The target is a TipAS antibiotic-recognition domain-containing protein from Gammaproteobacteria.

Target sequence, whose residues carry no prefix: MNDHSSFYFQSYEQWRHAITVRCNITLTSEYARTRIAALNDASDTHTKEFAAKYGEAYLNQVIDWFSRAEQEA

Starting antibody Fv, with heavy (H:) and light (L:) chains each numbered sequentially: VH: QVQLQHSGGGLEQPGGSLRISCAASGFTISEYPMSWVRQAPGKGLQWVSTISGYAGLTHYADSVRGRFTVSRDTSKNMVYLQMNSLRVEDTALYYCVKGFFGDQFWGQGTLVTVSS VL: DIQMTQSPATLSVSPGETVTLSCRASQSVRDSVAWYRHKAGQAPMILVSGASSRASGAPARFSGSGYGTEFTLTITSLQSEDFAVYYCLQYYTYPLTFGQGTKVEVK

This is the structural model for those sequences.
Amino acid sequence: MNDHSSFYFQSYEQWRHAITVRCNITLTSEYARTRIAALNDASDTHTKEFAAKYGEAYLNQVIDWFSRAEQEA
Amino acid sequence: QVQLQHSGGGLEQPGGSLRISCAASGFTISEYPMSWVRQAPGKGLQWVSTISGYAGLTHYADSVRGRFTVSRDTSKNMVYLQMNSLRVEDTALYYCVKGFFGDQFWGQGTLVTVSS
Amino acid sequence: DIQMTQSPATLSVSPGETVTLSCRASQSVRDSVAWYRHKAGQAPMILVSGASSRASGAPARFSGSGYGTEFTLTITSLQSEDFAVYYCLQYYTYPLTFGQGTKVEVK
Repeated sequence: MNDHSSFYFQSYEQWRHAITVRCNITLTSEYARTRIAALNDASDTHTKEFAAKYGEAYLNQVIDWFSRAEQEA
Repeated sequence: QVQLQHSGGGLEQPGGSLRISCAASGFTISEYPMSWVRQAPGKGLQWVSTISGYAGLTHYADSVRGRFTVSRDTSKNMVYLQMNSLRVEDTALYYCVKGFFGDQFWGQGTLVTVSS
Repeated sequence: DIQMTQSPATLSVSPGETVTLSCRASQSVRDSVAWYRHKAGQAPMILVSGASSRASGAPARFSGSGYGTEFTLTITSLQSEDFAVYYCLQYYTYPLTFGQGTKVEVK
């Protein structure tokens, strides 16, 4: 049974739109930096859950999107 | 127009070193993960290494870890694979790959031959 | 490391047929699976990612399915350019690993 329809963002633009518009989050440098630190923390519970659900490669992709947002803020 | 231009392939002896390169045009390499995938003669595809986009995180296949280094020069829009302590089993066609799994662009590859 | 095992090793078929290729992971990779077509003399082409999402530029006759450890690629109405080797790839955890390939050849 394939009832898991994982939604993986396909681009930075799609991801950024979801964060800023759907979640109503302002992507400041400080916010991005905080998320990058948490996503790089192997002991962070939410990061562990994210990696278990979506895998390591996608976790790294999300870290890259926050890194771009930090630089462009 | 996205393009990936390979260079630096050739013949080396076991234990030698070689750097292969991938010149990108039509996109900025720091915006996408860039990967190396190889195919040895008569074999299937093998993932070798990836460098992530803005974060620059690197990952390696077990068979090359400690011997190969993926890197890039964002000012020249170039990706590199430095291959040290070469072995005969590193003989392969090496592809440079741009992007996420939903939308990828593959170069045509460069041949590396490791032979006594 | 996660081993990806493809079957069959070789499939002999005629143009216009519908074929289904299989890929099994040695442990769950959830839906982090991609499929590739590799014609001799050309670079590989990604067809599917996320187990079932058709990649940009991939022909509509390709569809993927699966979750966990069992995955399939279906090619409807096989065209001349589809006689090639097909690879599955898991990208759930490092190292990323390809299956050994399935060769689809003309009967």

All structures and binding outcomes here are computer predictions, not measurements.

## Variant 1: CDR-L3

In the computational model, does L:Thr93Arg tighten or loosen the complex with the target? It tightens the modelled complex, and this variant becomes the running best.

The threonine hydrogen-bonds to Glu56, whereas the arginine rests against it. A positive charge near this acid may help, although no salt bridge appears. Elsewhere, H:Leu57 gains contact with Ile63, while hydrogen bonds from L:Asp31 to the Ser6 side chain and from L:Ser32 to Tyr8 disappear. This mixed exchange does not clearly explain the gain.

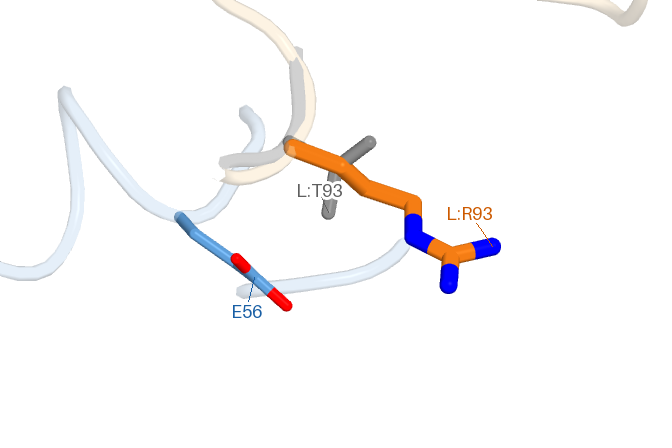
L:Thr93Arg beside Glu56, with the old side chain in gray, the new one in orange and the target in blue. These views use one predicted model apiece and draw its polar contacts as dashes; some don't hold up in repeat predictions, and the text doesn't count them.

## Variant 2: CDR-H2 and CDR-H3

Compare the variant carrying H:Ser52Arg, H:Ala55Gln and H:Phe101Leu with the running best: which is predicted to bind more tightly? The variant is, and all three mutations carry forward.

H:Ser52 offers a hydrogen bond to Asp64. The longer, positive arginine forms a salt bridge there, hydrogen-bonds to Asn60 and lies along both helix residues. H:Leu101 reaches Tyr8, where the phenylalanine had no lasting contact, while H:Gln55 gives up the alanine's backbone hydrogen bond to Asp64.

Nearby, H:Gly53, H:Leu57 and H:His59 lose contacts with the same helix, but H:Phe100 gains contact with Gln61 and L:Asp31 with Ser6. The salt bridge plausibly contributes, though no mutation is tested alone.

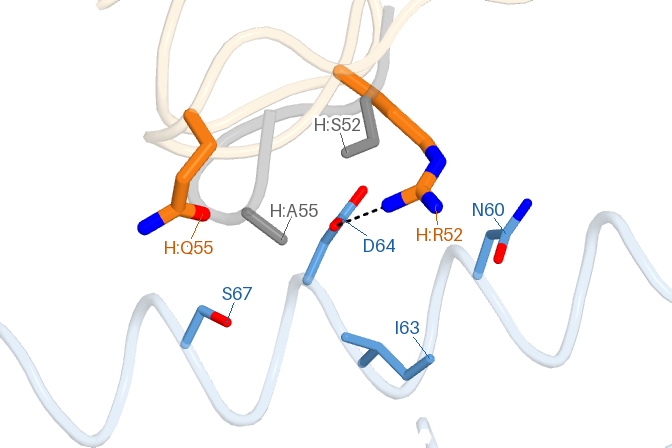
H:Ser52Arg and H:Ala55Gln with Asn60, Ile63, Asp64 and Ser67.

## Variant 3: CDR-L2 and CDR-L3

So if you introduce L:Gly50Trp and L:Arg93Thr, does predicted binding go down? No, it goes up, and this is the new running best.

The glycine only grazes Tyr8. Tryptophan sets its broad ring against Tyr8, Tyr54 and Tyr58 and hydrogen-bonds to the Phe9 backbone. The restored L:Thr93 recovers its hydrogen bond to Glu56. In exchange, H:Leu101 leaves Tyr8 and L:Asp31 stops hydrogen-bonding to Ser6. Filling the aromatic cluster is an appealing explanation, but its effect cannot be separated from the reversion.

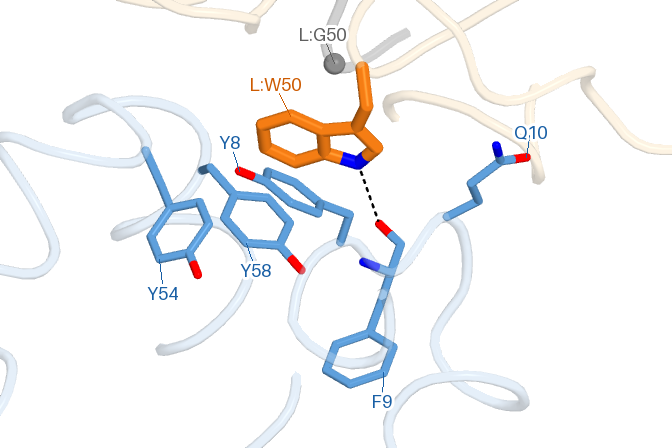
L:Gly50Trp with Tyr8, Phe9, Gln10, Tyr54 and Tyr58.

## Variant 4: CDR-L1

Does L:Asp31Gly hurt predicted binding? Yes, it hurts badly, so variant 3 remains the running best.

The aspartate both hydrogen-bonds to Tyr8 and leans against it. Glycine, with no side chain, keeps no stable contact. The binder also shifts, and H:Phe100 loses Tyr58 and Gln61. An unfavorable approach between H:Glu31 and Glu72 disappears too, evidently without compensating. The aspartate seems to help position the whole Fv.

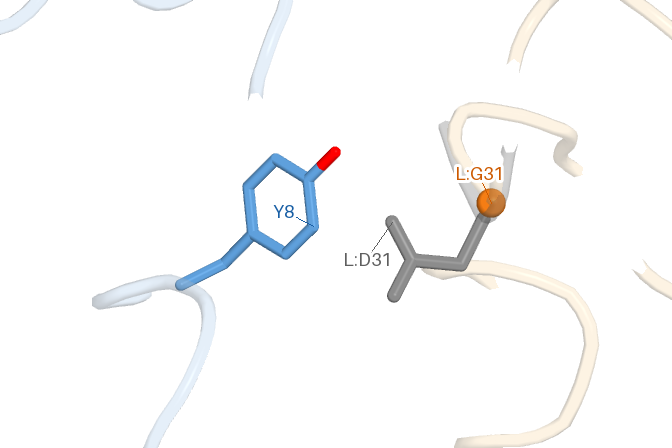
L:Asp31Gly beside Tyr8.

## Variant 5: CDR-H3, CDR-L1 and CDR-L2

In the model, do H:Phe100Glu, L:Asp31Arg and L:Trp50Gly tighten or loosen the complex? They loosen it greatly and are dropped.

In the running best, H:Phe100 sits against Ala57, Tyr58 and Gln61, L:Asp31 holds Tyr8, and L:Trp50 fills the tyrosine cluster. The variant cannot be placed reliably, so its contacts are unknown. Stripping both aromatic side chains from around Tyr58 probably removes much of the buried surface, though the charge changes may also matter.

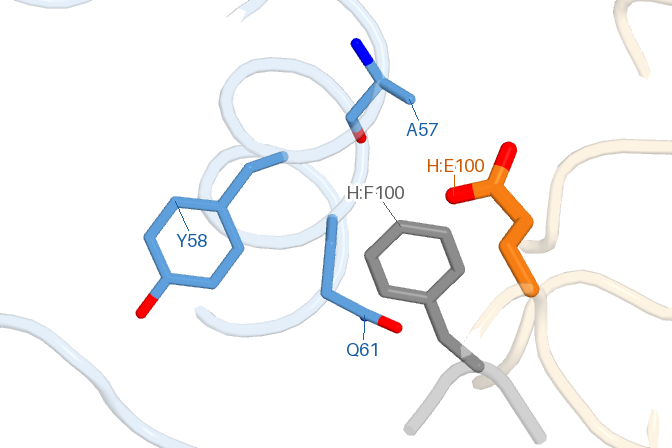
H:Phe100Glu overlaid on the running best's pose, with Ala57, Tyr58 and Gln61.

## Variant 6: CDR-L3

Compare the L:Tyr91Ser variant with the running best: which is expected to bind more tightly? The running best, by a wide margin.

The tyrosine only brushes Ala57, yet with serine no convincing binding arrangement emerges. Direct contacts do not explain this. The ring may brace neighboring binder loops in a way that a small polar side chain cannot.

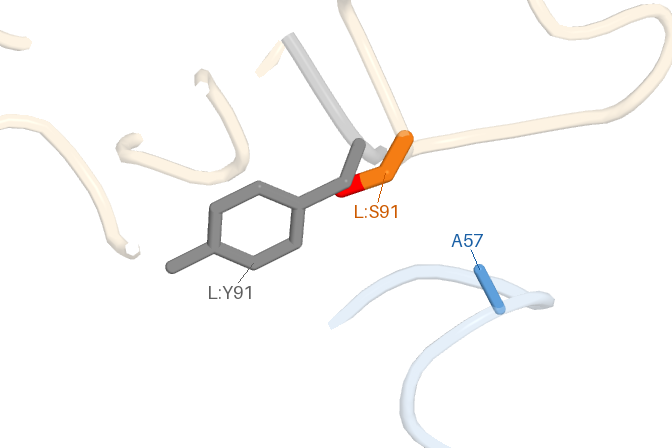
L:Tyr91Ser beside Ala57.

## Variant 7: CDR-H1, CDR-H3 and the light framework

If you introduce H:Tyr32Ala, H:Phe100Leu and L:Ser49Asn, does computed binding go down? Yes, it drops steeply, and none is kept.

Alanine loses the tyrosine's hydrogen bond to Arg68. Leucine merely skims Ala57 where phenylalanine also covers Tyr58 and Gln61, and asparagine fails to keep the serine's hydrogen bond to Gln10. H:Gly102 lets go of Gln10 as well, and L:Ser32 and L:Trp50 lose Tyr54. New contacts from H:Gly53 to Asp64 and H:Leu101 to Ala57 apparently cannot offset such widespread losses.

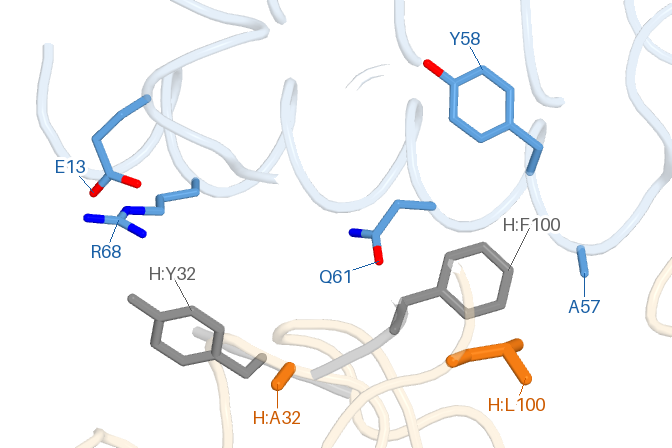
H:Phe100Leu and H:Tyr32Ala with Glu13, Ala57, Tyr58, Gln61 and Arg68.

## Variant 8: CDR-H3, CDR-L1 and CDR-L3

Do H:Phe100Arg, L:Ser32Gln and L:Tyr94Arg hurt modelled binding? Yes, severely, and the running best stands.

Besides the packing of H:Phe100, these mutations put at risk the hydrogen bond from L:Ser32 to the Tyr54 backbone and the hold of L:Tyr94, which covers Glu56 and Ala57 and hydrogen-bonds to Asn60. No trustworthy complex results. Flexible, charged arginines are probably poor substitutes for rings around the small, nonpolar Ala57, and glutamine may crowd the serine's space.

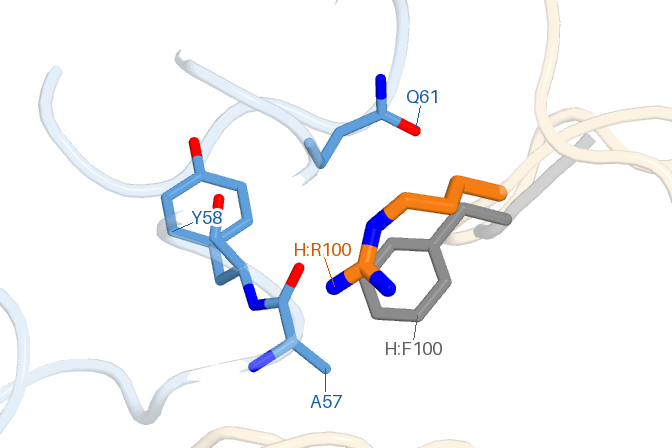
H:Phe100Arg overlaid on the running best's pose, with Ala57, Tyr58 and Gln61.

## Variant 9: CDR-H3, CDR-L1 and CDR-L3

Do H:Gly102Asp, L:Arg30Ile and L:Leu96Asp tighten or loosen the modelled complex? They loosen it sharply and are discarded.

Beforehand, H:Gly102 pairs backbone to backbone with Gln10, L:Arg30 lies along Lys53 and hydrogen-bonds to its backbone, and L:Leu96 just reaches Ala57. Afterward, the binder's position is uncertain. Isoleucine cannot make the arginine's side-chain hydrogen bond, and the aspartates may strain a loop or bury charge, but the responsibility cannot be divided.

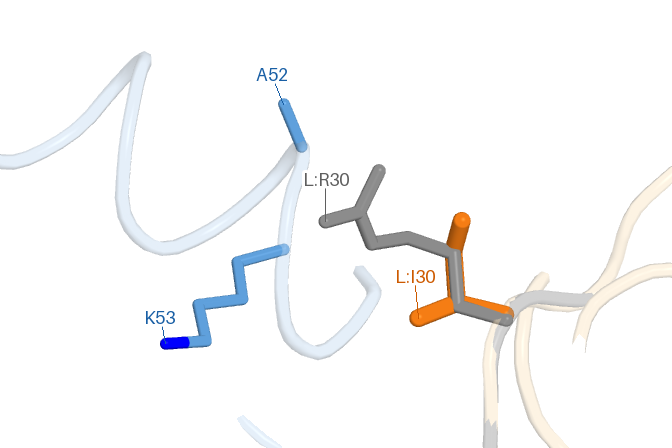
L:Arg30Ile overlaid on the running best's pose, with Ala52 and Lys53.

## Variant 10: CDR-H1 and CDR-L1

Which is predicted to bind more tightly, the variant with H:Pro33Ala and L:Asp31Arg or the running best? The running best, by far.

The proline makes only glancing contact with Gln61, though its rigidity may shape the loop. Arginine replaces a short partner of Tyr8 with a long one of opposite charge. The variant has no dependable pose, which fits the sensitivity of L:Asp31 in variant 4 without clearing the proline mutation.

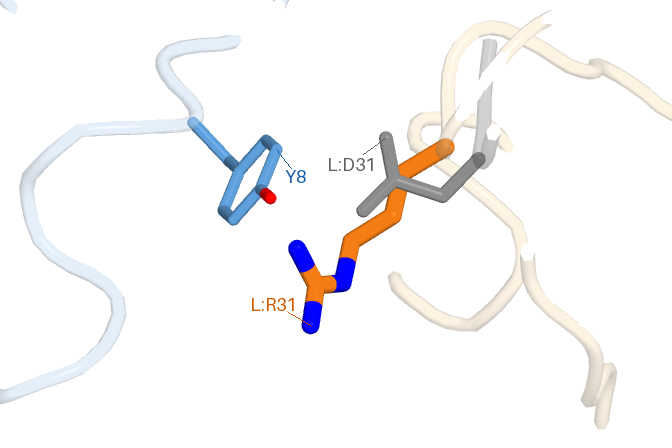
L:Asp31Arg overlaid on the running best's pose, with Tyr8.

## Variant 11: CDR-H2 and CDR-L1

So if you introduce H:Arg52Trp, H:Tyr54Arg and L:Arg30Phe, does predicted binding go down? Yes, it falls a long way, and the set is rejected.

The new contacts cannot be read with confidence, but the old ones suggest reasons. Tryptophan cannot form the salt bridge to Asp64. H:Tyr54 rests on Arg68 and Gln71, so an arginine there could face a like charge. Phenylalanine, meanwhile, has no side-chain donor for the Lys53 backbone.

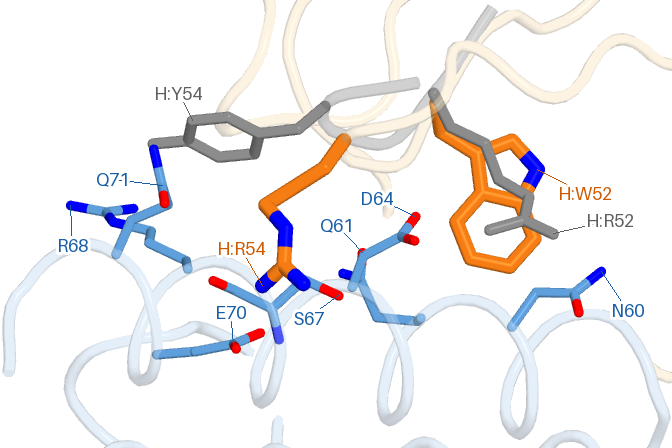
H:Arg52Trp and H:Tyr54Arg overlaid on the running best's pose, with target residues including Asn60, Asp64, Arg68 and Gln71.

## Variant 12: CDR-H3

Does H:Phe100Ala hurt computed binding? Yes, heavily, so the phenylalanine stays.

Alanine abandons the packing against Ala57, Tyr58 and Gln61 and makes only faint contact with Gln10. The binder moves, and the backbone hydrogen bond between H:Gly102 and Gln10 breaks. Because this mutation comes alone, it shows that the position matters in its own right, probably because the ring anchors CDR-H3 on the helix.

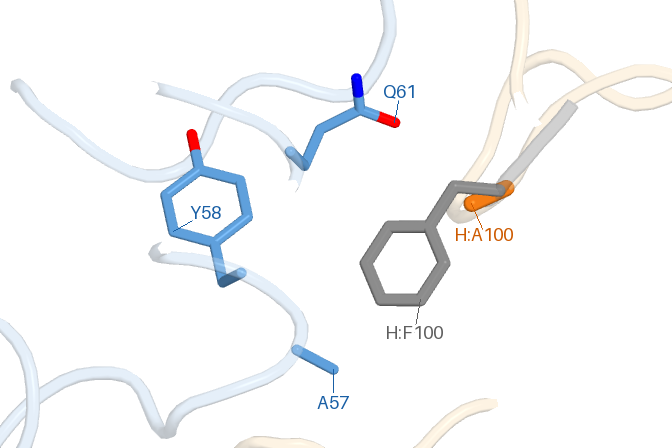
H:Phe100Ala with Ala57, Tyr58 and Gln61.

## Variant 13: CDR-H2

In the model, does H:Arg52Lys tighten or loosen the complex? It loosens it greatly, and arginine is retained.

Lysine preserves the positive charge, yet the binder finds no well-defined seat. Arginine's flat guanidinium group can donate hydrogen bonds in several directions, engaging Asn60 and Asp64 together. That geometry and reach, beyond charge alone, seem to be what this site rewards.

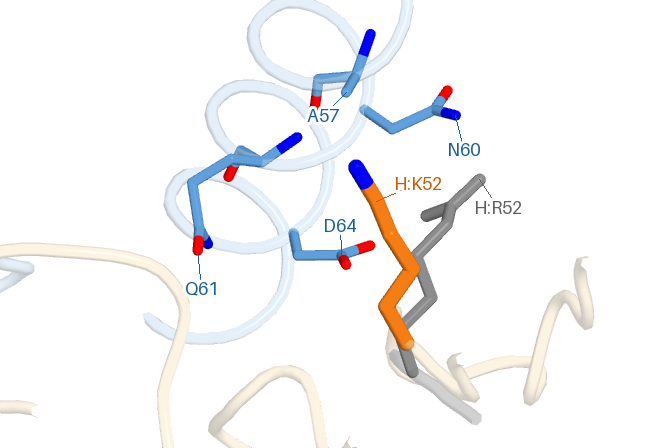
H:Arg52Lys overlaid on the running best's pose, with Ala57, Asn60, Gln61 and Asp64.

## Variant 14: CDR-L3

Compare the L:Tyr92Asn variant with the running best: which binds more tightly in the prediction? The running best does, by a large margin.

The tyrosine lies across Ala52, Tyr54 and Gly55 and hydrogen-bonds to the Ala52 backbone. Asparagine loses these contacts, although its backbone still pairs with Glu56 and now also with Ala57. L:Arg30 gains Ala52, but L:Trp50 loses Tyr54 and L:Tyr94 loses its hydrogen bond to Asn60. Extra backbone bonding appears unable to replace the ring's coverage.

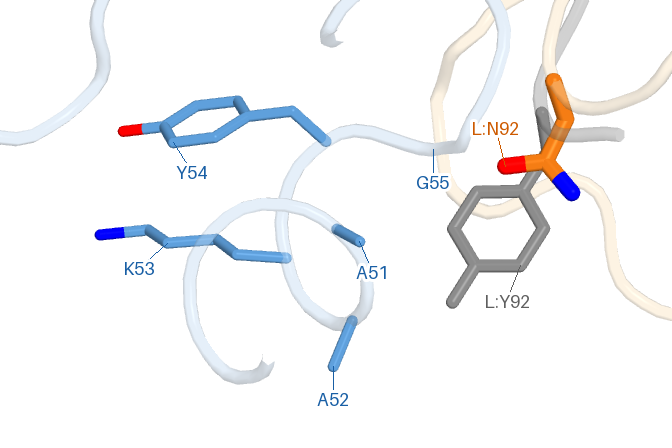
L:Tyr92Asn with the target stretch from Ala51 to Gly55.

## Variant 15: CDR-H1 and CDR-L1

If you introduce H:Thr28Asp together with L:Asp31Gly, does expected binding go down? Yes, it drops sharply, and neither carries forward.

H:Thr28 has no persistent target contact, whereas L:Asp31 holds Tyr8. The variant's placement is unreliable. Since L:Asp31Gly alone causes a large predicted loss, it could account for this one; H:Thr28Asp does not rescue it, and its own effect is unknown.

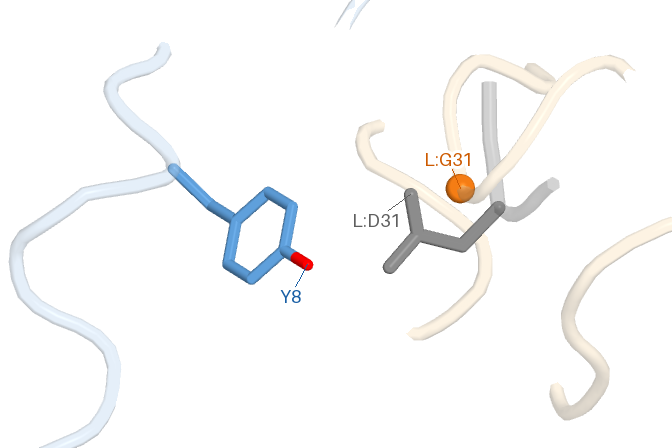
L:Asp31Gly overlaid on the running best's pose, with Tyr8.

## Variant 16: CDR-H2, CDR-L2 and CDR-L3

Do H:His59Phe, L:Trp50Tyr and L:Tyr94Ala hurt predicted binding? Yes, greatly, leaving the running best unchanged.

The histidine scarcely meets Asn60, while both light-chain residues are closely engaged. With no credible pose for the variant, the reasons are tentative. Tyrosine remains aromatic but may not span the tyrosine cluster and bond to the Phe9 backbone as tryptophan does. Alanine lacks both the ring that covers Glu56 and Ala57 and a hydroxyl for Asn60.

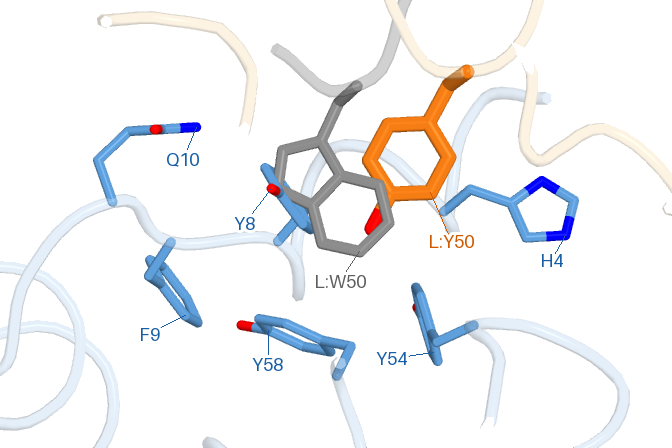
L:Trp50Tyr with His4, Tyr8, Phe9, Gln10, Tyr54 and Tyr58.

## Variant 17: CDR-L3

In the computational model, do L:Tyr91Met and L:Tyr92Glu tighten or loosen the complex? They loosen it severely, and both tyrosines stay.

L:Tyr91 sits at the edge of Ala57, and L:Tyr92 covers Ala52, Tyr54 and Gly55. Without them, the binding arrangement is unresolved. Each position has already proved sensitive alone, suggesting that neither flexible methionine nor charged glutamate is a safe substitute for a ring, though this pair does not separate their effects.

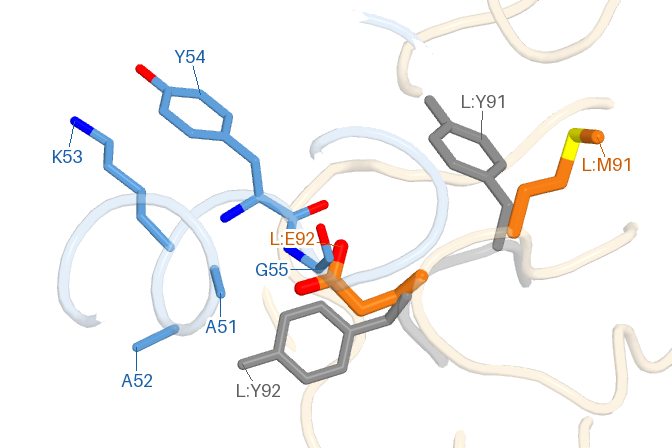
L:Tyr92Glu and L:Tyr91Met overlaid on the running best's pose, with Ala51 through Gly55.

## What this target wants

The overall best is variant 3, predicted to bind far better than the starting design and with a confidently modelled interface. It carries H:Ser52Arg, H:Ala55Gln, H:Phe101Leu and L:Gly50Trp, with L:Thr93 restored.

Its sequence: VH: QVQLQHSGGGLEQPGGSLRISCAASGFTISEYPMSWVRQAPGKGLQWVSTIRGYQGLTHYADSVRGRFTVSRDTSKNMVYLQMNSLRVEDTALYYCVKGFLGDQFWGQGTLVTVSS VL: DIQMTQSPATLSVSPGETVTLSCRASQSVRDSVAWYRHKAGQAPMILVSWASSRASGAPARFSGSGYGTEFTLTITSLQSEDFAVYYCLQYYTYPLTFGQGTKVEVK

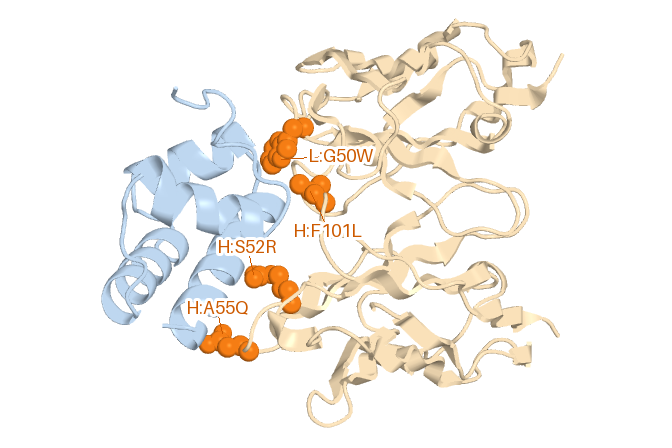
The whole final complex, with the target in pale blue, the binder in pale orange and side chains that differ from the start as orange spheres.

The predictions favor aromatic coverage of the target from Ala52 to Gln61. Single mutations support phenylalanine at H:100, against Ala57, Tyr58 and Gln61, and tyrosine at L:92, across Ala52, Tyr54 and Gly55. They also support tyrosine at L:91, despite its slight contact. Tryptophan at L:50, among Tyr8, Tyr54 and Tyr58, and tyrosine at L:94, over Glu56 and Ala57, fit the pattern, though their evidence comes from combined mutations.

Around these rings, the predictions favor precisely shaped polar partners, above all arginine at H:52 for Asn60 and Asp64, and aspartate at L:31 for Tyr8. Less directly tested are L:Arg30 on Lys53, H:Glu31, H:Tyr32 and H:Tyr54 around Arg68, and H:Gly102 and L:Ser49 on Gln10.

The predictions argue against shrinking the central rings or replacing them with charges, removing the side chain at L:31, treating lysine as equivalent to arginine at H:52, and assuming that a residue with little target contact is free to change.